The target is cold-shock protein: MANGTVKFFNQDKGFGFITPDDGGQDVFVHVSAVQGSTPLRDGQKVSYDLGQDRKTGKSKAENVRAI

The starting nanobody, numbered sequentially along its chain: QVQLVESGGGLVQPGGSLRLSCAASGSFSEYADHGWYRQAPGKQRELVAHISSLGIIKYADSVKGRFTISRDNAKNTVYLQMNSLKPEDTAVYYCNEKDYSELSSAEEEKKYEGSWGQGTQVTVSS

Here is the predicted structure of the unmutated complex.
């Protein structure tokens, strides 16, 4: 479980990036990983689990929730 | 990088039909958008049909009602069914994949072109 802030979220393309609170590299987020029905917006504070994209091996956010 | 190979182009009479295929070298990402673009001689490349990672489909006005995009994730292939073809549809048709999970930062998105195939020629002529 990690906390961060949405850096940007592109509603039309369904993806964005989260800036981690601890200052690490930005984390990819897809709309399919967002819990609940509330859309993510730039500057939204979130909690998330850190996962890995099976195809690319890159970090991605999972179970993303507005806080 | 995924490699994309288009096929199904050719010469067809006005009113005819063709089905284009775009096969990927690997599995489609669940986060990828796919599109068909075309470029006629002396013109800029233009969008023909687009299918998003969420399944949202968009067509250029000039092809609505005549062309259908579809995607078969089991075969890692995107299709363009082209019906009622007209001479103005003559162009090289290109497949594009944009997998946004390949990006490492927001700044990369602005420059991201994705992967393109080499193109397949469609010629509509009597």
């Amino acid at each position: 479980m990690a906390n961060g802030t949405v850096k940007f979220f592109n509603q039309d393309k369904g993806f964005g990036f989260i800036t981690p609170d601890d200052g690490g590299q930005d984390v990819f987020v897809h709309v399919s990983a967002v819990q609940g029905s509330t859309p993510l917006r730039d500057g939204q504070k979130v909690s998330y689990d850190l996962g890995q994209d099976r195809k690319t091996g890159k970090s991605k956010a999972e179970n993303v929730r507005a806080i | 990088q995924v490699q994309l190979v288009e096929s199904g182009g050719g010469l067809v009479q006005p009113g005819g039909s063709l089905r284009l295929s775009c096969a990927a070298s690997g599995s489609f990402s669940e986060y990828a958008d796919h599109g068909w673009y075309r470029q006629a001689p002396g013109k800029q490349r233009e969008l023909v049909a687009h299918i998003s990672s969420l399944g949202i489909i968009k067509y250029a006005d000039s092809v609505k009602g005549r062309f259908t995009i579809s995607r078969d994730n089991a075969k890692n292939t995107v299709y363009l069914q082209m019906n009622s073809l007209k001479p103005e549809d003559t162009a090289v048709y290109y497949c594009n994949e944009k997998d946004y999970s390949e990006l490492s930062s927001a700044e990369e998105e602005k420059k991201y072109e994705g992967s393109w195939g080499q193109g397949t020629q469609v010629t509509v002529s009597s």

All structures and outcomes here are predicted by a model rather than measured, and real binding may differ.

The first trial pairs L54A in the binder's CDR2 with S101D in CDR3, and the modelled interface deteriorates. Originally, L54 rests against the target's V31, while S101 touches target F28 and hydrogen bonds to target D53. The mutant cannot be placed reliably, so any cause is an inference: alanine offers less hydrophobic surface, and aspartate may be repelled by D53. The starting sequence remains the working design.

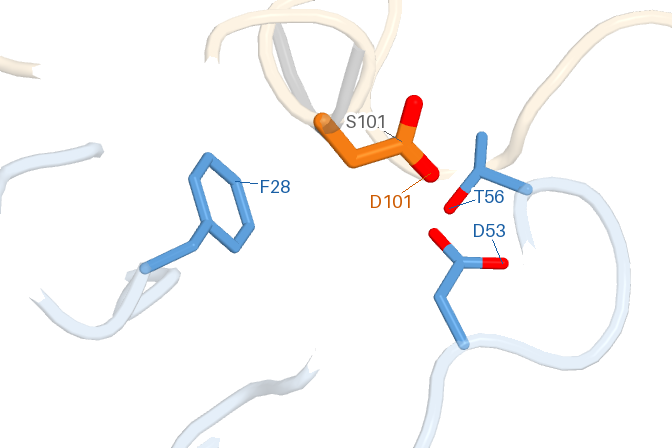
S101D beside target F28, D53 and T56, with the old side chain in gray, the new one in orange and target residues in blue. Here and below, any dashes link polar atoms that lie close in one sampled model; the text counts only contacts that most of the models share.

Next comes S101L, which leaves predicted binding about the same. Leucine lies against the target's F28, D53 and K58, but gives up serine's hydrogen bond, and the binder's E102 and S104 lose theirs to K58. Gains and losses may cancel, and the mutation is not kept.

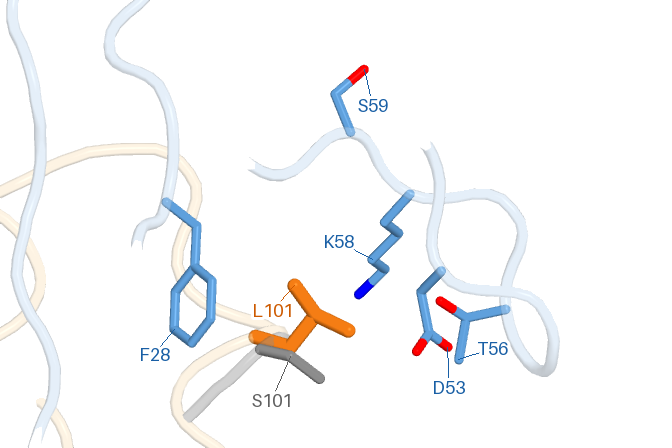
S101L with target F28, D53, T56 and K58.

S53N, in CDR2, gives a better predicted binder. Serine hydrogen bonds to the target's H30, and asparagine keeps that bond while adding one to the backbone of target K13. Its longer side chain ends in an amide with both a donor and an acceptor, which probably lets it bridge the two. N53 joins the working design.

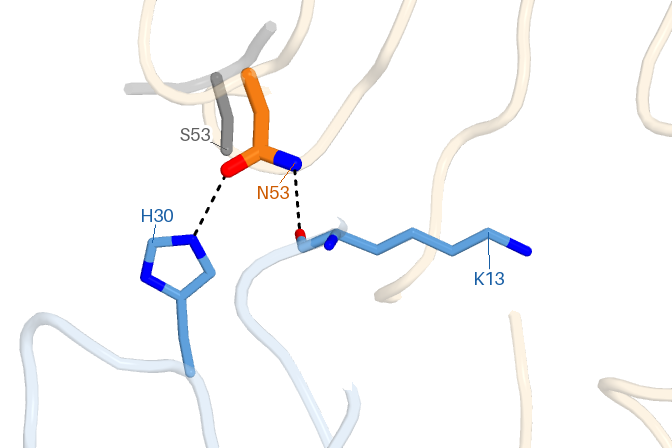
S53N with target K13 and H30.

With S27F in CDR1 and N53W, the nanobody is predicted to bind far worse, and both are dropped. S27 had a backbone hydrogen bond to the target's K55, and N53 linked target K13 and H30. Bulky tryptophan is unlikely to reproduce that bridge, but the model finds no convincing arrangement, and either mutation could be responsible.

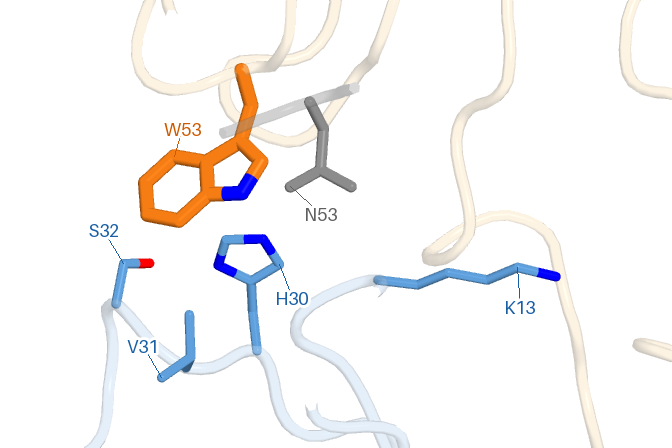
N53W near target K13, H30, V31 and S32.

S101L returns alongside its CDR3 neighbor E102M, and the pair outperforms the working design in silico. S101 by now only grazes the target, whereas leucine settles against target F28, D53 and K58. Methionine merely brushes K58, losing the backbone hydrogen bond that E102 made there. Elsewhere, binder A106 gains contact with target F17, while binder D99 and S104 lose polar links to target K55 and K58. Added nonpolar contact seems to outweigh these losses, and both mutations are carried forward.

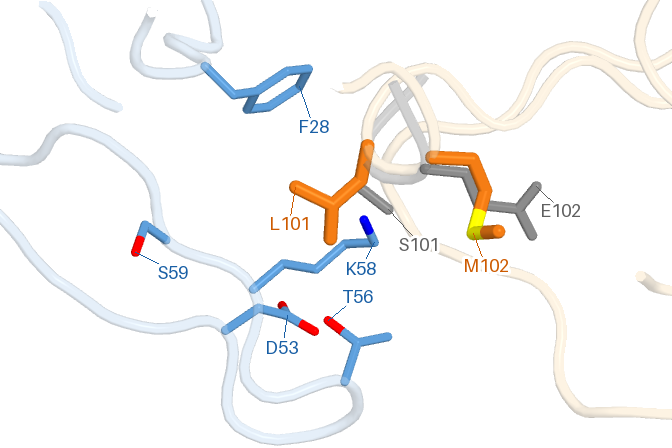
S101L and E102M with target F28, D53, T56 and K58.

A106P, further along CDR3, makes no appreciable difference to the prediction. Proline touches the same target residues as alanine, K7, F8 and F17, suggesting that either compact, nonpolar side chain fits. The working design keeps alanine.

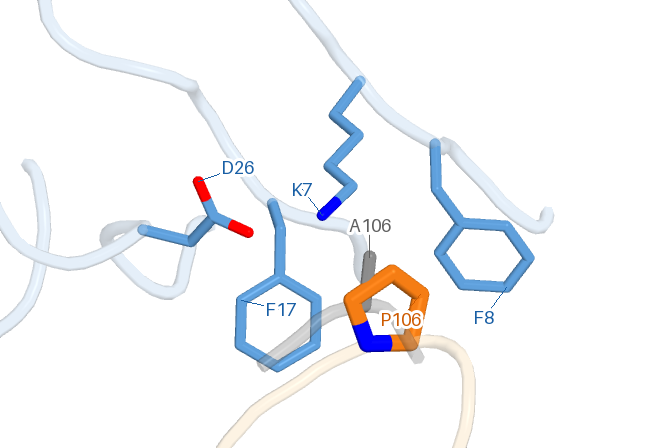
A106P beside target K7, F8, F17 and D26.

Combining L54G with L103F in CDR3 makes a much poorer predicted binder. L54 had touched the target's V31, and L103 sat against target F15 and F17. Glycine removes a side chain and loosens the backbone, while phenylalanine may crowd the target's rings. Without a dependable structure these remain guesses, and both leucines stay.

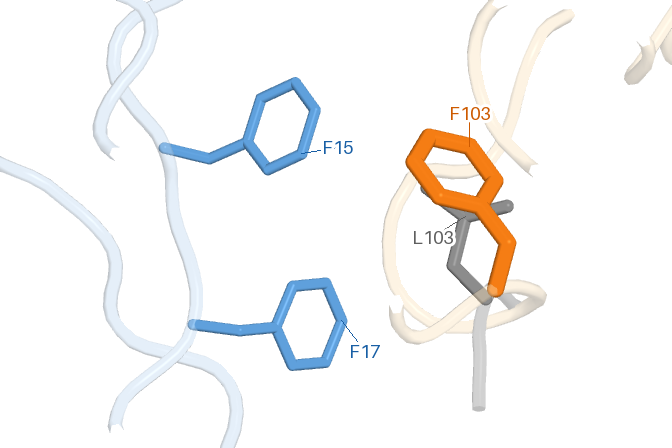
L103F with target F15 and F17.

The reversal L101S underperforms in silico. Serine hardly reaches the target's F28, D53 and K58, which leucine covered, and binder A106 loses target F17. This isolates a contribution from L101, which stays. Since the same leucine made no difference in the starting sequence, its value appears to depend on N53, M102 or both.

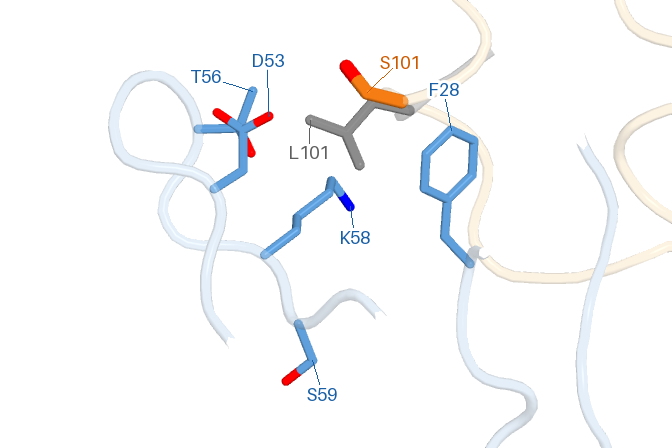
L101S with target F28, D53, T56 and K58.

When E30W in CDR1 is combined with L101Y, the modelled interface deteriorates sharply. E30 sat near the like-charged target D53, and tryptophan removes that pairing but finds no stable contact. Tyrosine keeps leucine's partners, reaches target K60 and adds hydrogen bonds with target D53 and K58. These apparent gains do not explain the result, and neither mutation is kept.

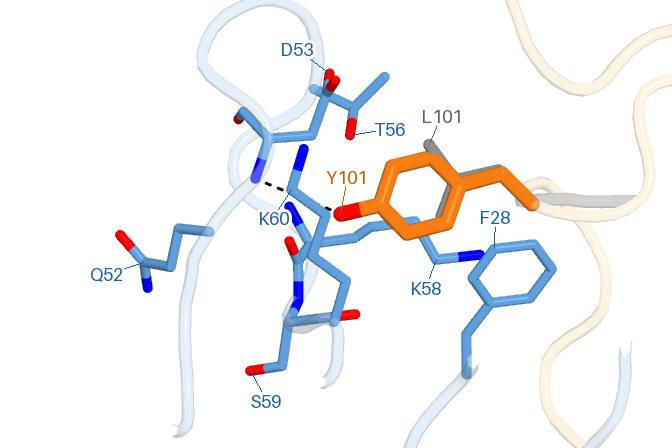
L101Y among target F28, D53, K58 and K60.

A106P is tried again, now with E109Y in CDR3, and the design is predicted to bind more tightly. Proline again keeps alanine's contacts. E109 lay against the target's F8 and F15 and formed a salt bridge with its K13. Tyrosine retains both ring contacts and hydrogen bonds to target N10, while binder D33 takes up a salt bridge with K13.

Because A106P alone was neutral, the gain points to tyrosine, possibly helped by proline. An aromatic ring plausibly suits two phenylalanines better than a charged glutamate does. Both mutations enter the working design.

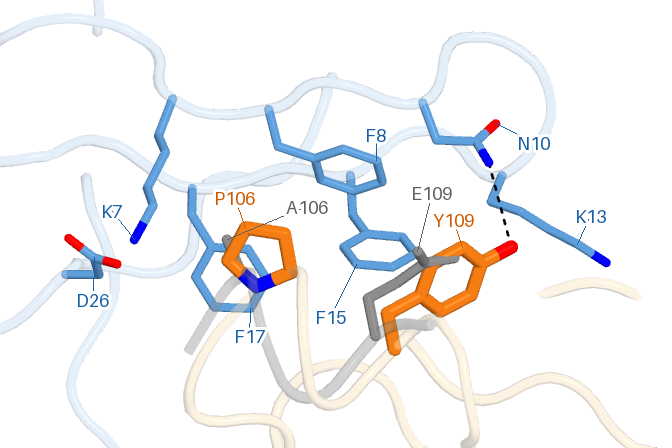
A106P and E109Y with target K7, F8, N10, K13, F15 and F17.

F28I, in the binder's CDR1, leaves the modelled interface about as good as before. Both residues hydrogen bond to the target's K55 through their backbone, which may be why the swap matters so little. Phenylalanine is retained.

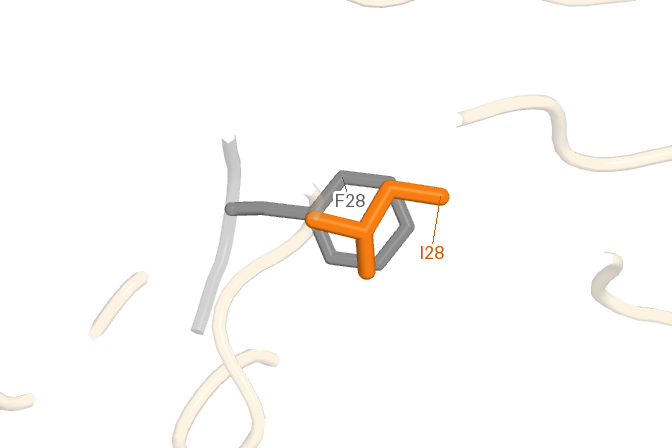
F28I, with the old binder laid onto the new pose and no target residue near enough to draw.

M102D together with Y109W is predicted to bind much more weakly. Methionine had come to lie along the target's T56 and K58, and aspartate trades that for a salt bridge with K58. Tryptophan still touches target F8 and F15 but loses the hydrogen bond to N10, and binder F28 loses its bond to target K55. Either a charge at 102 or a larger ring at 109 could be the problem, and both are discarded.

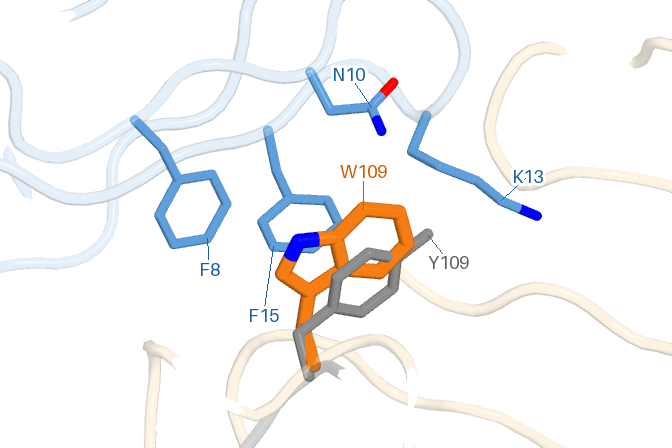
Y109W beside target F8, N10, K13 and F15.

The next trial, Y31H in CDR1 plus L101G, underperforms by a wide margin in silico. Y31 contacts the target's F28, H30 and K60 and hydrogen bonds to that lysine, while the shorter histidine keeps only F28 and H30. Glycine gives up nearly all of leucine's contact with target F28, D53 and K58. Both changes thin the interface around the same target ring and may share the cost. Neither is adopted.

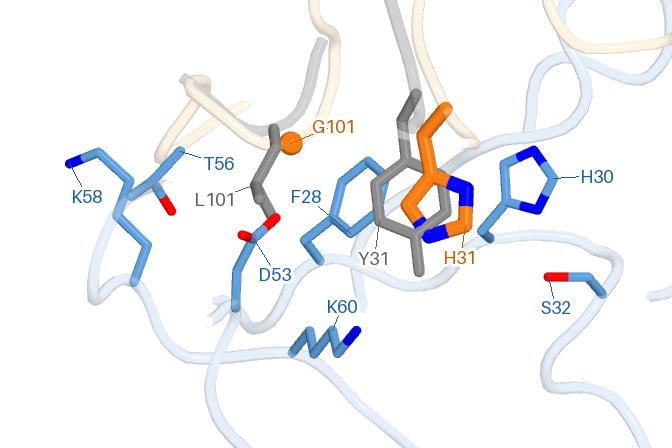
Y31H and L101G with target F28, H30, D53, K58 and K60.

Y100G, a single mutation in CDR3, yields a far poorer predicted binder. Tyrosine rests against the target's F15, which glycine can only skim. Contacts shift elsewhere too, with binder Y31 no longer lying against target K60. The ring probably both covers F15 and helps hold the loop in shape, and it stays.

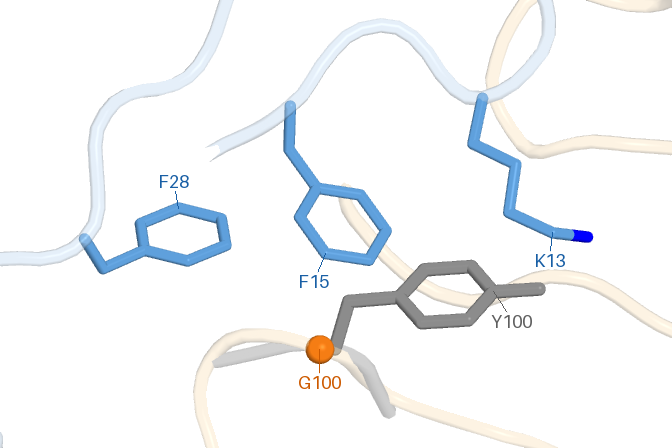
Y100G near target K13, F15 and F28.

S29L in CDR1 and L101F together are predicted to bind worse. S29 was only marginally in contact with the target's D53 and T56, and leucine finds no lasting partner. F101 keeps the contacts of L101 and extends to target K60, while binder Y31 loses its close fit against that lysine. A ring at 101 may compete with Y31 for room, though the paired mutation leaves this uncertain. The working design is unchanged.

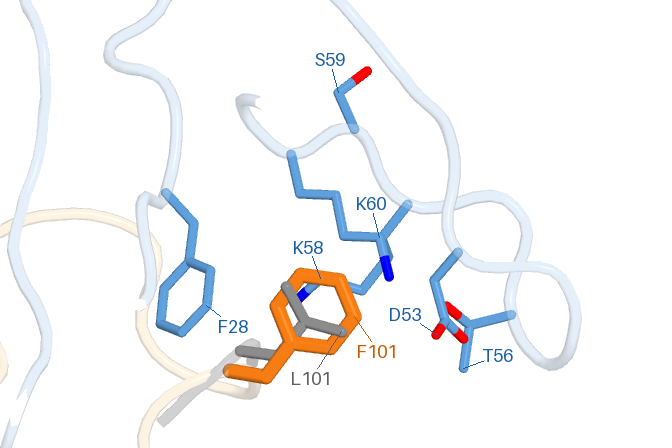
L101F among target F28, D53, K58 and K60.

With Y100R, the modelled interface deteriorates severely. Arginine still reaches the target's F15, but it brings a positive charge close to target K13, and the salt bridge from binder D33 to that lysine disappears. Taken with the glycine result, this suggests that position 100 needs bulk without positive charge. Tyrosine remains.

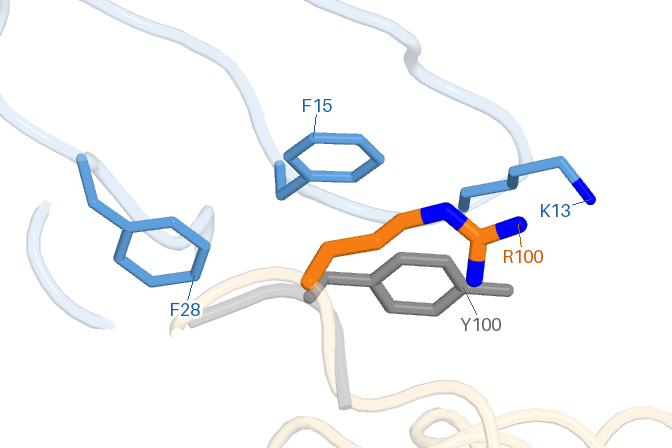
Y100R with target K13, F15 and F28.

Y31L paired with P106R is also predicted to bind far worse. Like histidine, leucine at 31 keeps the target's F28 and H30 but loses K60. Arginine forms a salt bridge with target D42 while giving up proline's contacts with K7 and F17, and binder L103 and Y109 lose target F15 and F8, respectively. The new salt bridge apparently cannot repay these losses, and both mutations are set aside.

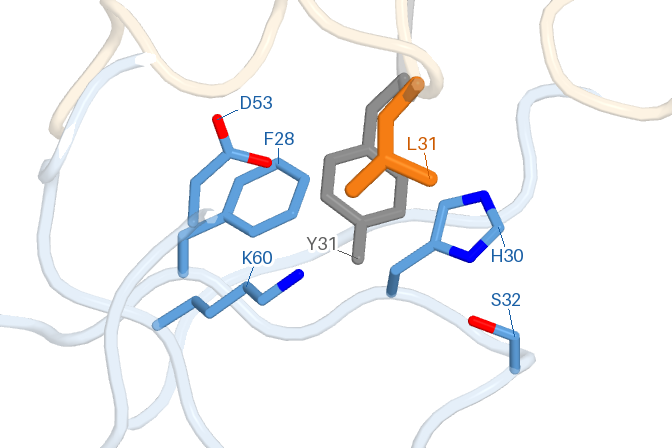
Y31L beside target F28, H30 and K60.

L54T underperforms in silico. Leucine now sits against the target's G14, whereas threonine makes only glancing contact with target H30 and V31. The shorter, more polar side chain probably fills this spot less well, in line with the earlier pairs containing alanine or glycine here. Leucine stays.

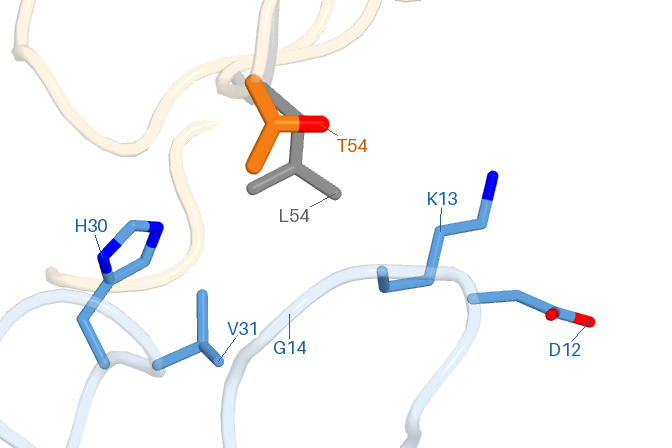
L54T near target G14, H30 and V31.

The best design overall carries S53N, S101L, E102M, A106P and E109Y. It is a far better predicted binder than the starting nanobody, although confidence in its modelled interface is only moderate.

Its sequence is: QVQLVESGGGLVQPGGSLRLSCAASGSFSEYADHGWYRQAPGKQRELVAHISNLGIIKYADSVKGRFTISRDNAKNTVYLQMNSLKPEDTAVYYCNEKDYLMLSSPEEYKKYEGSWGQGTQVTVSS

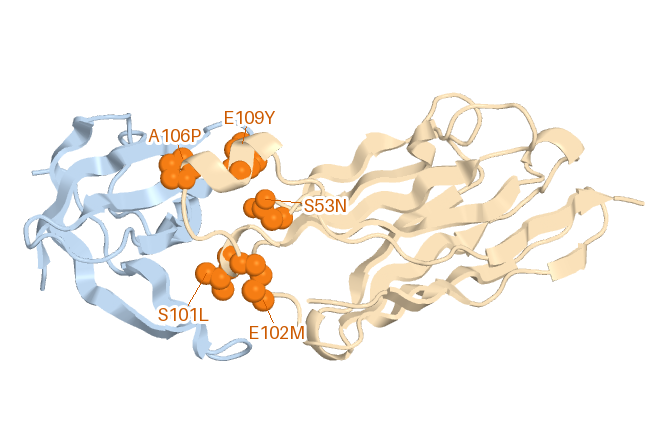
The final complex, with the target in pale blue, the binder in pale orange and side chains that differ from the start as orange spheres.

The predictions favor a binder that covers this target's exposed phenylalanines, F8, F15, F17 and F28, with uncharged side chains of well-matched size. CDR3 supplies most of them: tyrosine at 100 and leucine at 103 against target F15, leucine at 101 against target F28, and a compact proline or alanine at 106 against target F8 and F17. Tyrosine at 109 combines ring contact with a hydrogen bond to target N10. Methionine at 102 lies along target T56 and K58, though its own contribution is never isolated.

Around that core, the model favors tyrosine at 31 to reach target K60, asparagine at 53 to bridge target K13 and H30, and leucine at 54. Binder D33 and E107 pair with target K13 and K7.

The clearest things to avoid are glycine or arginine at 100 and smaller, polar replacements for the leucines at 54 and 101. Paired mutations also argue, less directly, against shortening 31, placing aromatic rings at 53, 101 or 103, using tryptophan at 109, and putting charges at 101, 102 or 106. Several designs gain a hydrogen bond or salt bridge and are still predicted to bind worse, so an added contact is best judged by what happens to the rest of the interface.